# Reshaping an antibody against a Eubacterium nuclease-domain protein

The surface this antibody Fv covers spans a short helix and neighbouring loops and strands, where aromatic rings lie among acidic side chains and a lysine. It belongs to a Phage-Barnase-EndoU-ColicinE5/D-RelE like nuclease 3 domain-containing protein from Eubacterium, and the sequence may represent just one domain.

Target: MVDFNKMIKAGEYLPEFNLVTQSNLPCGPIYQSKGLRVHIEKRHPDCLAYLPHISEMLEFPDYIGKNPKEPNSIEIVKHYDANIMVAIKLDLKNDYLFIASLYAISDGKLKKHLNSGRLKPVCSLSLDLDAFFEKPYNESIKE

Starting antibody: VH: QVQLVQSGAELKKPGSSVKVSCKASGYDFTKSYMNWVKQAPGQGLEWIGRIRPYNNEIHYNQDFKDKATLTVDKSTNTAYMELSSLRSEDTAVYYCARSDISSLEDWGQGTLVTVSS VL: DIQMTQSPSTLSASVGDRVTITCKASENIYLNLSWYQQKPGKAPKLLIYGASKLYTGVPSRFSGSGSGTDFTLTISSLQPDDFATYYCGQYTNFKYTFGQGTKVEVK

In silico complex, binder last:
Amino acid sequence: MVDFNKMIKAGEYLPEFNLVTQSNLPCGPIYQSKGLRVHIEKRHPDCLAYLPHISEMLEFPDYIGKNPKEPNSIEIVKHYDANIMVAIKLDLKNDYLFIASLYAISDGKLKKHLNSGRLKPVCSLSLDLDAFFEKPYNESIKE
Amino acid sequence: QVQLVQSGAELKKPGSSVKVSCKASGYDFTKSYMNWVKQAPGQGLEWIGRIRPYNNEIHYNQDFKDKATLTVDKSTNTAYMELSSLRSEDTAVYYCARSDISSLEDWGQGTLVTVSS
Amino acid sequence: DIQMTQSPSTLSASVGDRVTITCKASENIYLNLSWYQQKPGKAPKLLIYGASKLYTGVPSRFSGSGSGTDFTLTISSLQPDDFATYYCGQYTNFKYTFGQGTKVEVK
């Protein structure tokens, strides 16, 4: 039994995130446990400065994608001084999304993920989604 | 080297508007935030808002959301702040300042806007 | 909104003095605190970021310390160029907030 009063709502998971990543995660709140700071302090101490900015990263990401080896997860990247990746996972038992980790990735790793299609730029996403919903149905698959 | 060069001083009448420019050089204009800060005579610093040209990401201080409009011209690396419906309490020096996360790392020289009848 | 409270508001000092300015945040801001120096008629200038990291070109007599809610700027040996107003500042929850300033003036 999850007590959401003991968790911080970090942001909102939007339907557009599923559309771009071809995922089927529940749209709605993304939670941050109070233990996330301790986890980041232990595993990624140089990223502690970014913790207060998680909501900004979720509302205005630069890239969105998913790790193909991590089912039921989404990742976003915000480009600050460093490329900050925020990993979002589904708690399968309690059916809610949470911030699993926050860490930096190199410019080379970012370029690799963009080239492979693991990450996609959000600027094309927002424009494409608006235009996508205005298009006629004639672009549907022909089975 | 980062440089932020602002437009010159403005003398305005109440009810009019003013558009202050901030021309940037020496960094990737599209991926940093451009902030605007107000300093009324003899007063401290008050943040107005910021804009990031890469994705037109804009954040306003709620106290200024009906006063200030932030825009950019990526072709000239220039940020703009327009102040509308000017009143005497809008008399201040206005600074542009660059940031990546939280620190205002580079500042323009300031633009004095004077609102008088 | 996170309120930033500086003390003192004004400080009289002599060249060579050790100067300490404090800044208190109303909520935990971790290490996300910056210190700025402003001289009359000039733009503010970044001194310290990340609570304790010296910005490029800033003299080593300036230092910052603290985390969470309580932060300190120290000038180890005040120089004539250091008479100025000092501000702390932070950005969280889509808003920059600044302390009210500390004026360091000649004794």

Every structure and outcome here comes from computation rather than laboratory measurement. Antibody residues are marked heavy or light, and numbering runs sequentially along each chain. Each variant is built from, and compared with, the baseline: the best design so far.

## Heavy E57R / light Y91S

Heavy E57 in CDR-H2 forms a salt bridge with target K78 and touches F60, but lies near the like-charged E56. Light Y91 in CDR-L3 rests on target H53 and hydrogen-bonds to E56. What comes of reversing the charge and removing the ring?

Result: Binding is predicted to be greatly impaired, and no reliable pose emerges. Losing those polar bonds may outweigh any relief of repulsion.

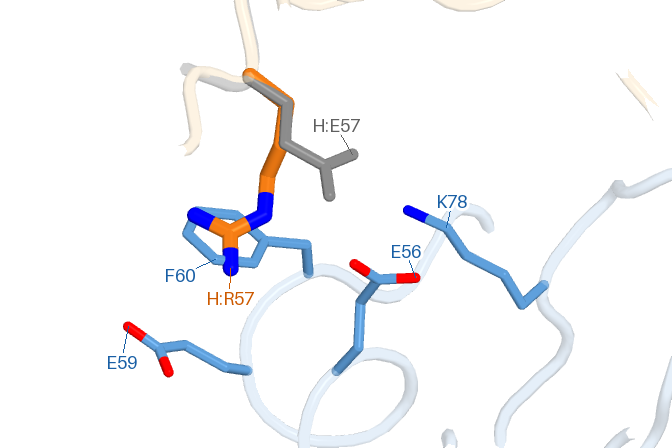
Heavy E57R on the baseline pose, with the old side chain gray, the new orange, and target E56, E59, F60 and K78 blue. These views use one predicted model apiece and draw its polar contacts as dashes; some don't hold up in repeat predictions, and the text doesn't count them.

## Heavy R52N / light T92M

Heavy R52 in CDR-H2 pairs with target D62 and hydrogen-bonds to the H79 backbone, despite the positive K78 nearby. Light T92 grazes target P52. How do asparagine and methionine compare?

Result: The variant is predicted to bind far more weakly and cannot be placed reliably. Asparagine lacks arginine's charge and reach, a plausible cause, though the methionine may contribute.

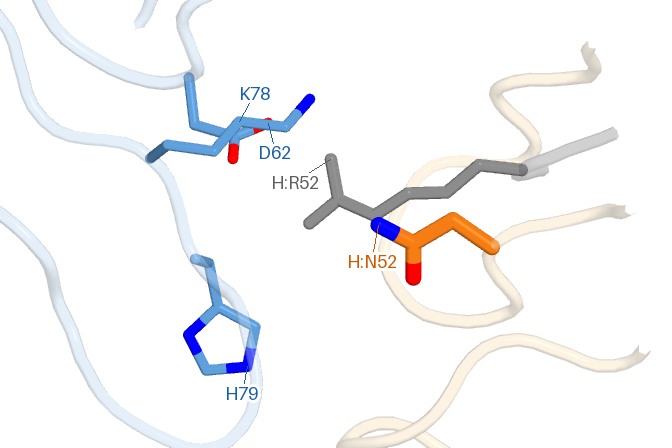
Heavy R52N beside target D62, K78 and H79.

## Heavy N55Q / light Y30R / light F94H

Heavy N55 brushes target P61 and D62. Light Y30 in CDR-L1 lies against target P52, and light F94 in CDR-L3 against target E56 and F60. What follows from a longer amide and more polar light-chain contacts?

Result: The combination is computed to be unfavorable. Its pose is uncertain, so poorer aromatic packing is only a possible explanation.

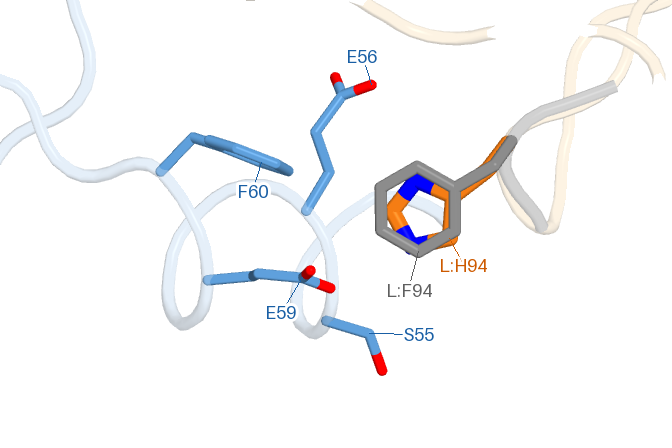
Light F94H on the baseline pose, near target S55, E56, E59 and F60.

## Heavy K31E / heavy R52H / light F94Y

Heavy K31 in CDR-H1 leans on target H79, heavy R52 pairs with target D62, and light F94 covers target E56 and F60. Does a more negative antibody with an added hydroxyl suit this surface?

Result: These changes are predicted to be very harmful, leaving no dependable pose. The acidic site may resist the shift in charge, and histidine probably cannot preserve the salt bridge.

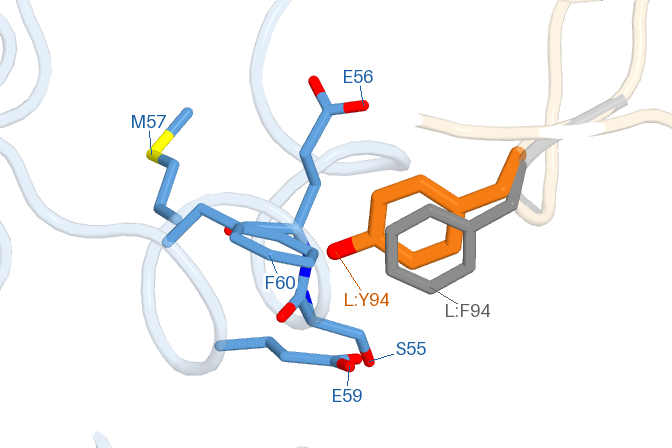
Light F94Y on the baseline pose, near target E56, E59 and F60.

## Heavy K31Q / heavy H59D

Heavy K31 contacts target H79, while heavy H59 in CDR-H2 sits against target F60. What happens with a neutral amide and an acid in their places?

Result: Predicted binding diminishes sharply, and the placement is unresolved. Aspartate would trade ring packing for negative charge near target E56, although the changes are not tested separately.

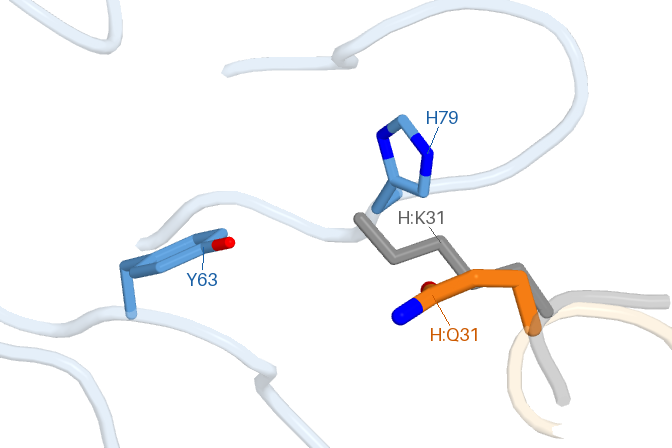
Heavy K31Q with target Y63 and H79.

## Heavy K31R / heavy D100G / heavy I101F

The baseline is still the starting antibody, with heavy K31 on target H79. In CDR-H3, heavy D100 touches the like-charged target D81, and heavy I101 nestles among target Y50, H53 and Y80. How do a longer base, a glycine and a ring fare?

Result: Together they are predicted to boost binding greatly, and all three enter the baseline. Heavy R31 hydrogen-bonds to target Y63, heavy G100 makes little contact, and heavy F101 keeps isoleucine's partners while reaching target A49. The pose shifts, and the light Y91 backbone gains a hydrogen bond to target H53. Phenylalanine plausibly fills the aromatic patch better, but the credit belongs to the set.

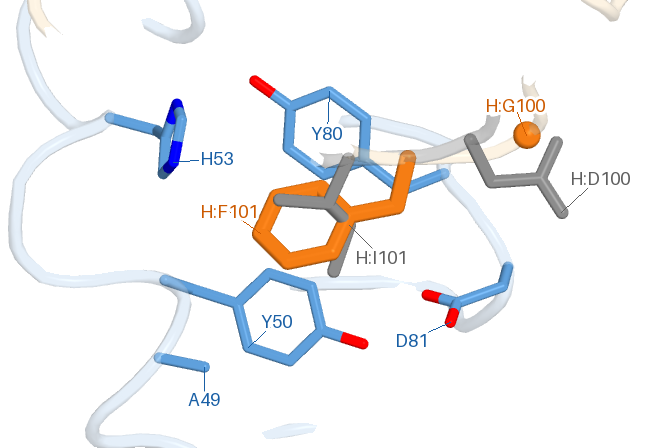
Heavy I101F and D100G among target A49, Y50, H53, Y80 and D81.

## Heavy E57I / heavy F101A

Heavy E57 pairs with target K78 beside F60, and heavy F101 spans target A49, Y50, H53 and Y80. What if both become aliphatic?

Result: The pair is computed to be strongly unfavorable, with no trustworthy pose. Isoleucine cannot form a salt bridge, and alanine probably leaves the aromatic patch uncovered.

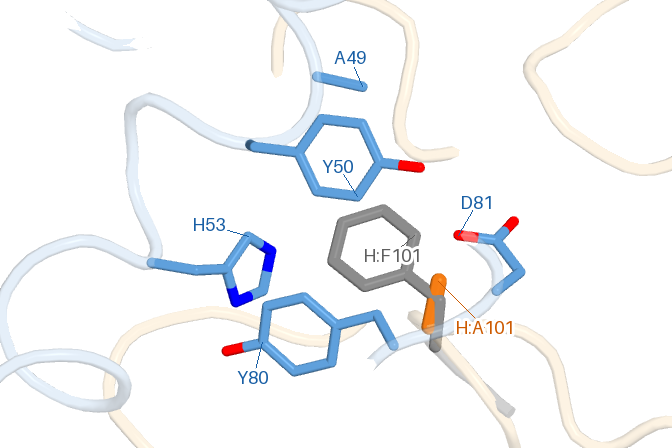
Heavy F101A on the baseline pose, facing target A49, Y50, H53 and Y80.

## Heavy R52Y / heavy G100V / heavy F101S

Heavy R52 bonds to target D62 and H79, heavy G100 skims target Y80 and D81, and heavy F101 covers the aromatic patch. What do tyrosine, valine and serine make of these positions?

Result: Much weaker binding is predicted, in a different pose. Heavy Y52 meets target K9, heavy V100 contacts target F4 and Y31, and heavy S101 hydrogen-bonds to the target D95 backbone. The move probably reflects the loss of the original anchors.

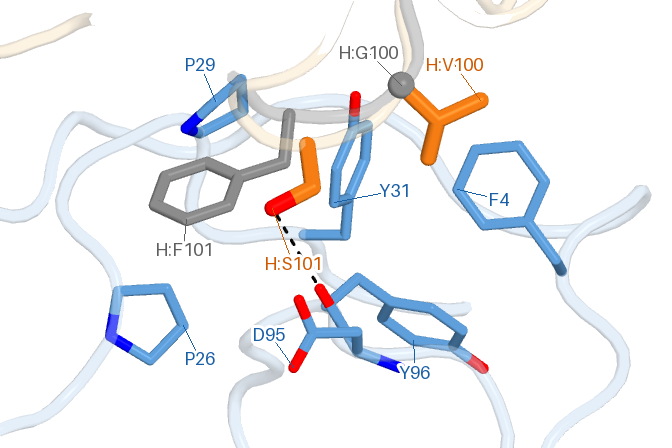
Heavy F101S and G100V near target F4, Y31 and D95, with the baseline antibody overlaid on the variant's pose.

## Heavy N55W / light Y91H

Heavy N55 only brushes target F60, P61 and D62. Light Y91 both presses against and hydrogen-bonds to target H53 and E56. How does the interface respond to enlarging one and shortening the other?

Result: This pairing is predicted to impair binding severely, and no pose is convincing. Histidine may fall short of target E56, or tryptophan may crowd the rim.

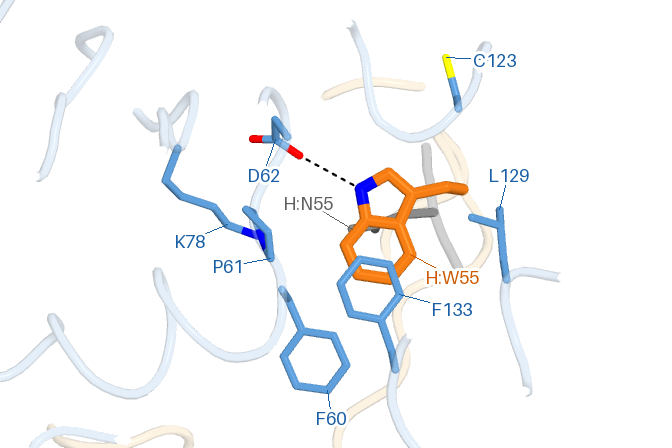
Heavy N55W near target F60, P61, D62 and K78.

## Heavy F101W / light N93V / light F94M

Heavy F101 occupies the aromatic patch, light N93 grazes target P52, and light F94 lies across target S55, E56 and F60. What is the effect of a bigger ring, a valine and a flexible methionine?

Result: The computed effect is highly unfavorable. Heavy W101 keeps the patch contacts and adds target D81, while light V93 stays marginal. Light M94 exchanges target F60 for E59, so lost ring packing may matter, as may tryptophan's bulk.

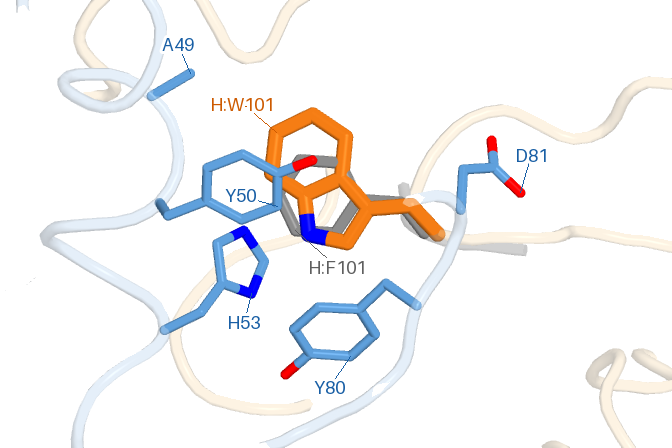
Heavy F101W against target A49, Y50, H53, Y80 and D81.

## Heavy R31F / heavy F101I

Heavy R31 hydrogen-bonds to target Y63, and heavy F101 touches target A49, Y50, H53 and Y80. What if the first becomes aromatic and the second returns to isoleucine?

Result: The variant is predicted to bind more weakly. In a shifted pose, heavy F31 rests on target H79 and light N32 on target P52, but heavy I101 misses target A49. The bond to target Y63 and the light Y91 backbone bond to target H53 disappear, losses that probably outweigh the new packing.

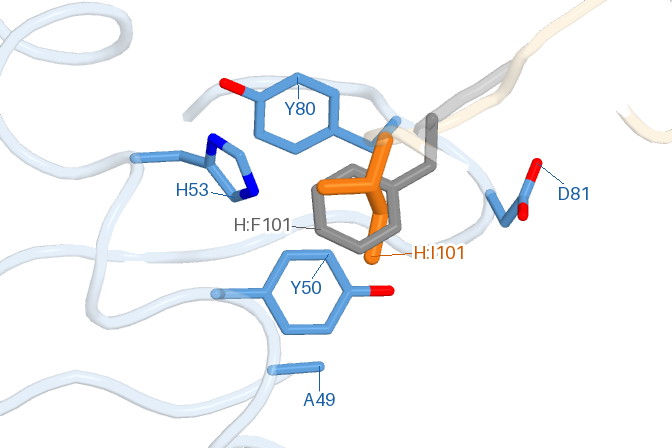
Heavy F101I with target A49, Y50, H53 and Y80.

## Heavy G100D / light N93R

Heavy G100 scarcely reaches target Y80 and D81, and light N93 hardly meets target P52. What do the restored acid and a new base do at these edges?

Result: They are predicted to improve binding, and both join the baseline. Heavy D100 lies against target D81, light R93 still only grazes target P52, and light N32 gains a hydrogen bond to target H53. The changed residues' own contacts do not explain the gain, which may be indirect.

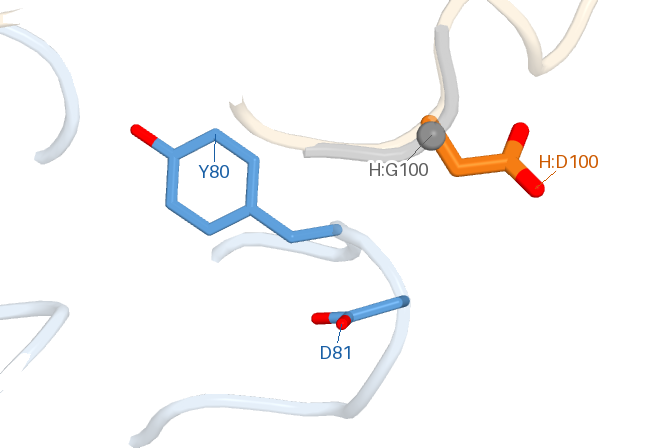
Heavy G100D beside target Y80 and D81.

## Heavy S102F / light F94Y

Heavy S102 in CDR-H3 just reaches target H53, while light F94 covers target S55, E56 and F60. How are an extra ring and a hydroxyl received?

Result: They are predicted to diminish binding greatly. Heavy F102 settles on target Y50, H53 and Y80, and light Y94 hydrogen-bonds to target E59. However, the pose shifts: heavy F101 loses target H53 and Y80, and heavy H59 loses target E56. The adjacent phenylalanines may compete for one patch.

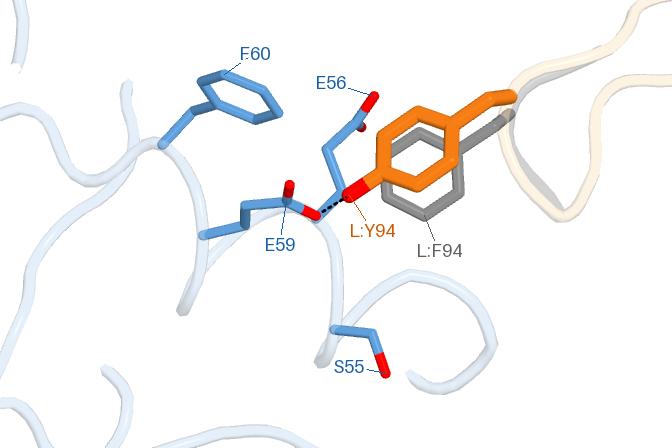
Light F94Y with target S55, E56, E59 and F60.

## Heavy F101G / light Y30G

Heavy F101 now touches target D81 as well as the aromatic patch, and light Y30 rests on target R37 and P52. What does glycine bring to each loop?

Result: The changes are predicted to be severely harmful, and the pose is undetermined. Lost packing and looser loops are both plausible causes.

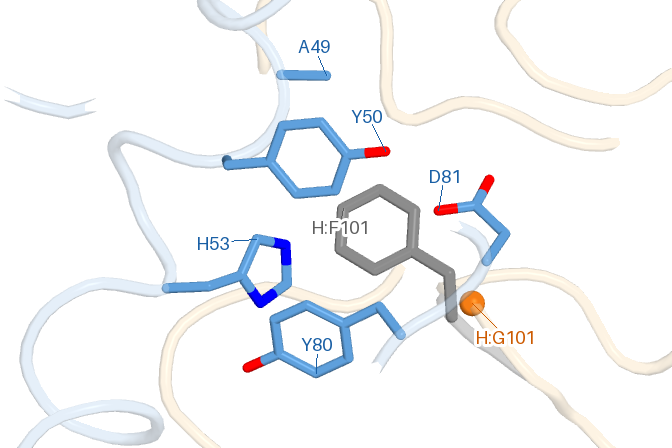
Heavy F101G on the baseline pose, near target Y50, H53, Y80 and D81.

## Heavy E57N / heavy F101W

Heavy E57 sits between attraction to target K78 and repulsion from target E56, and heavy F101 covers the aromatic patch. What follows from neutralizing the acid and enlarging the ring?

Result: The variant is predicted to bind far more weakly and has no reliable placement. The missing salt bridge, the larger ring or both may be responsible.

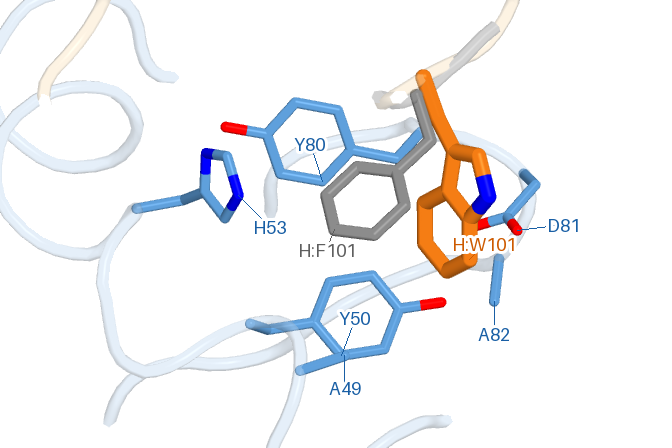
Heavy F101W on the baseline pose, near target Y50, H53, Y80 and A82.

## What this target wants from a binder

The best design carries heavy K31R / heavy I101F / light N93R, with heavy D100 back in place. It has a confidently modelled interface and is predicted to bind far more tightly than the start.

Final antibody: VH: QVQLVQSGAELKKPGSSVKVSCKASGYDFTRSYMNWVKQAPGQGLEWIGRIRPYNNEIHYNQDFKDKATLTVDKSTNTAYMELSSLRSEDTAVYYCARSDFSSLEDWGQGTLVTVSS VL: DIQMTQSPSTLSASVGDRVTITCKASENIYLNLSWYQQKPGKAPKLLIYGASKLYTGVPSRFSGSGSGTDFTLTISSLQPDDFATYYCGQYTRFKYTFGQGTKVEVK

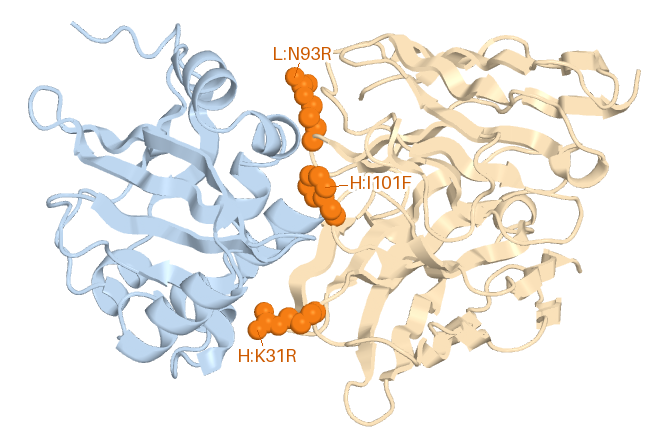
The final complex, with the target pale blue, the antibody pale orange, and side chains that differ from the start as orange spheres.

The predictions favor phenylalanine at heavy 101 against target A49, Y50, H53 and Y80. They also favor keeping the light-chain aromatics: light Y91 bonded to target H53 and E56, light F94 on target F60, and light Y30 on target P52.

Around these rings, the favored design pairs heavy R50 with target E56, heavy R52 with target D62, and heavy E57 with target K78. Heavy R31 and light N32 hydrogen-bond to target Y63 and H53 respectively, and heavy H59 covers target F60. Heavy D100 and light R93 are favored together, for unclear reasons.

The predictions disfavor variants that remove the heavy R52 or E57 salt bridge, shrink or enlarge heavy F101, add a ring at heavy 102, put an acid at heavy 31 or 59, or replace those light-chain aromatics. Because every variant combines changes, these preferences for individual positions remain inferences.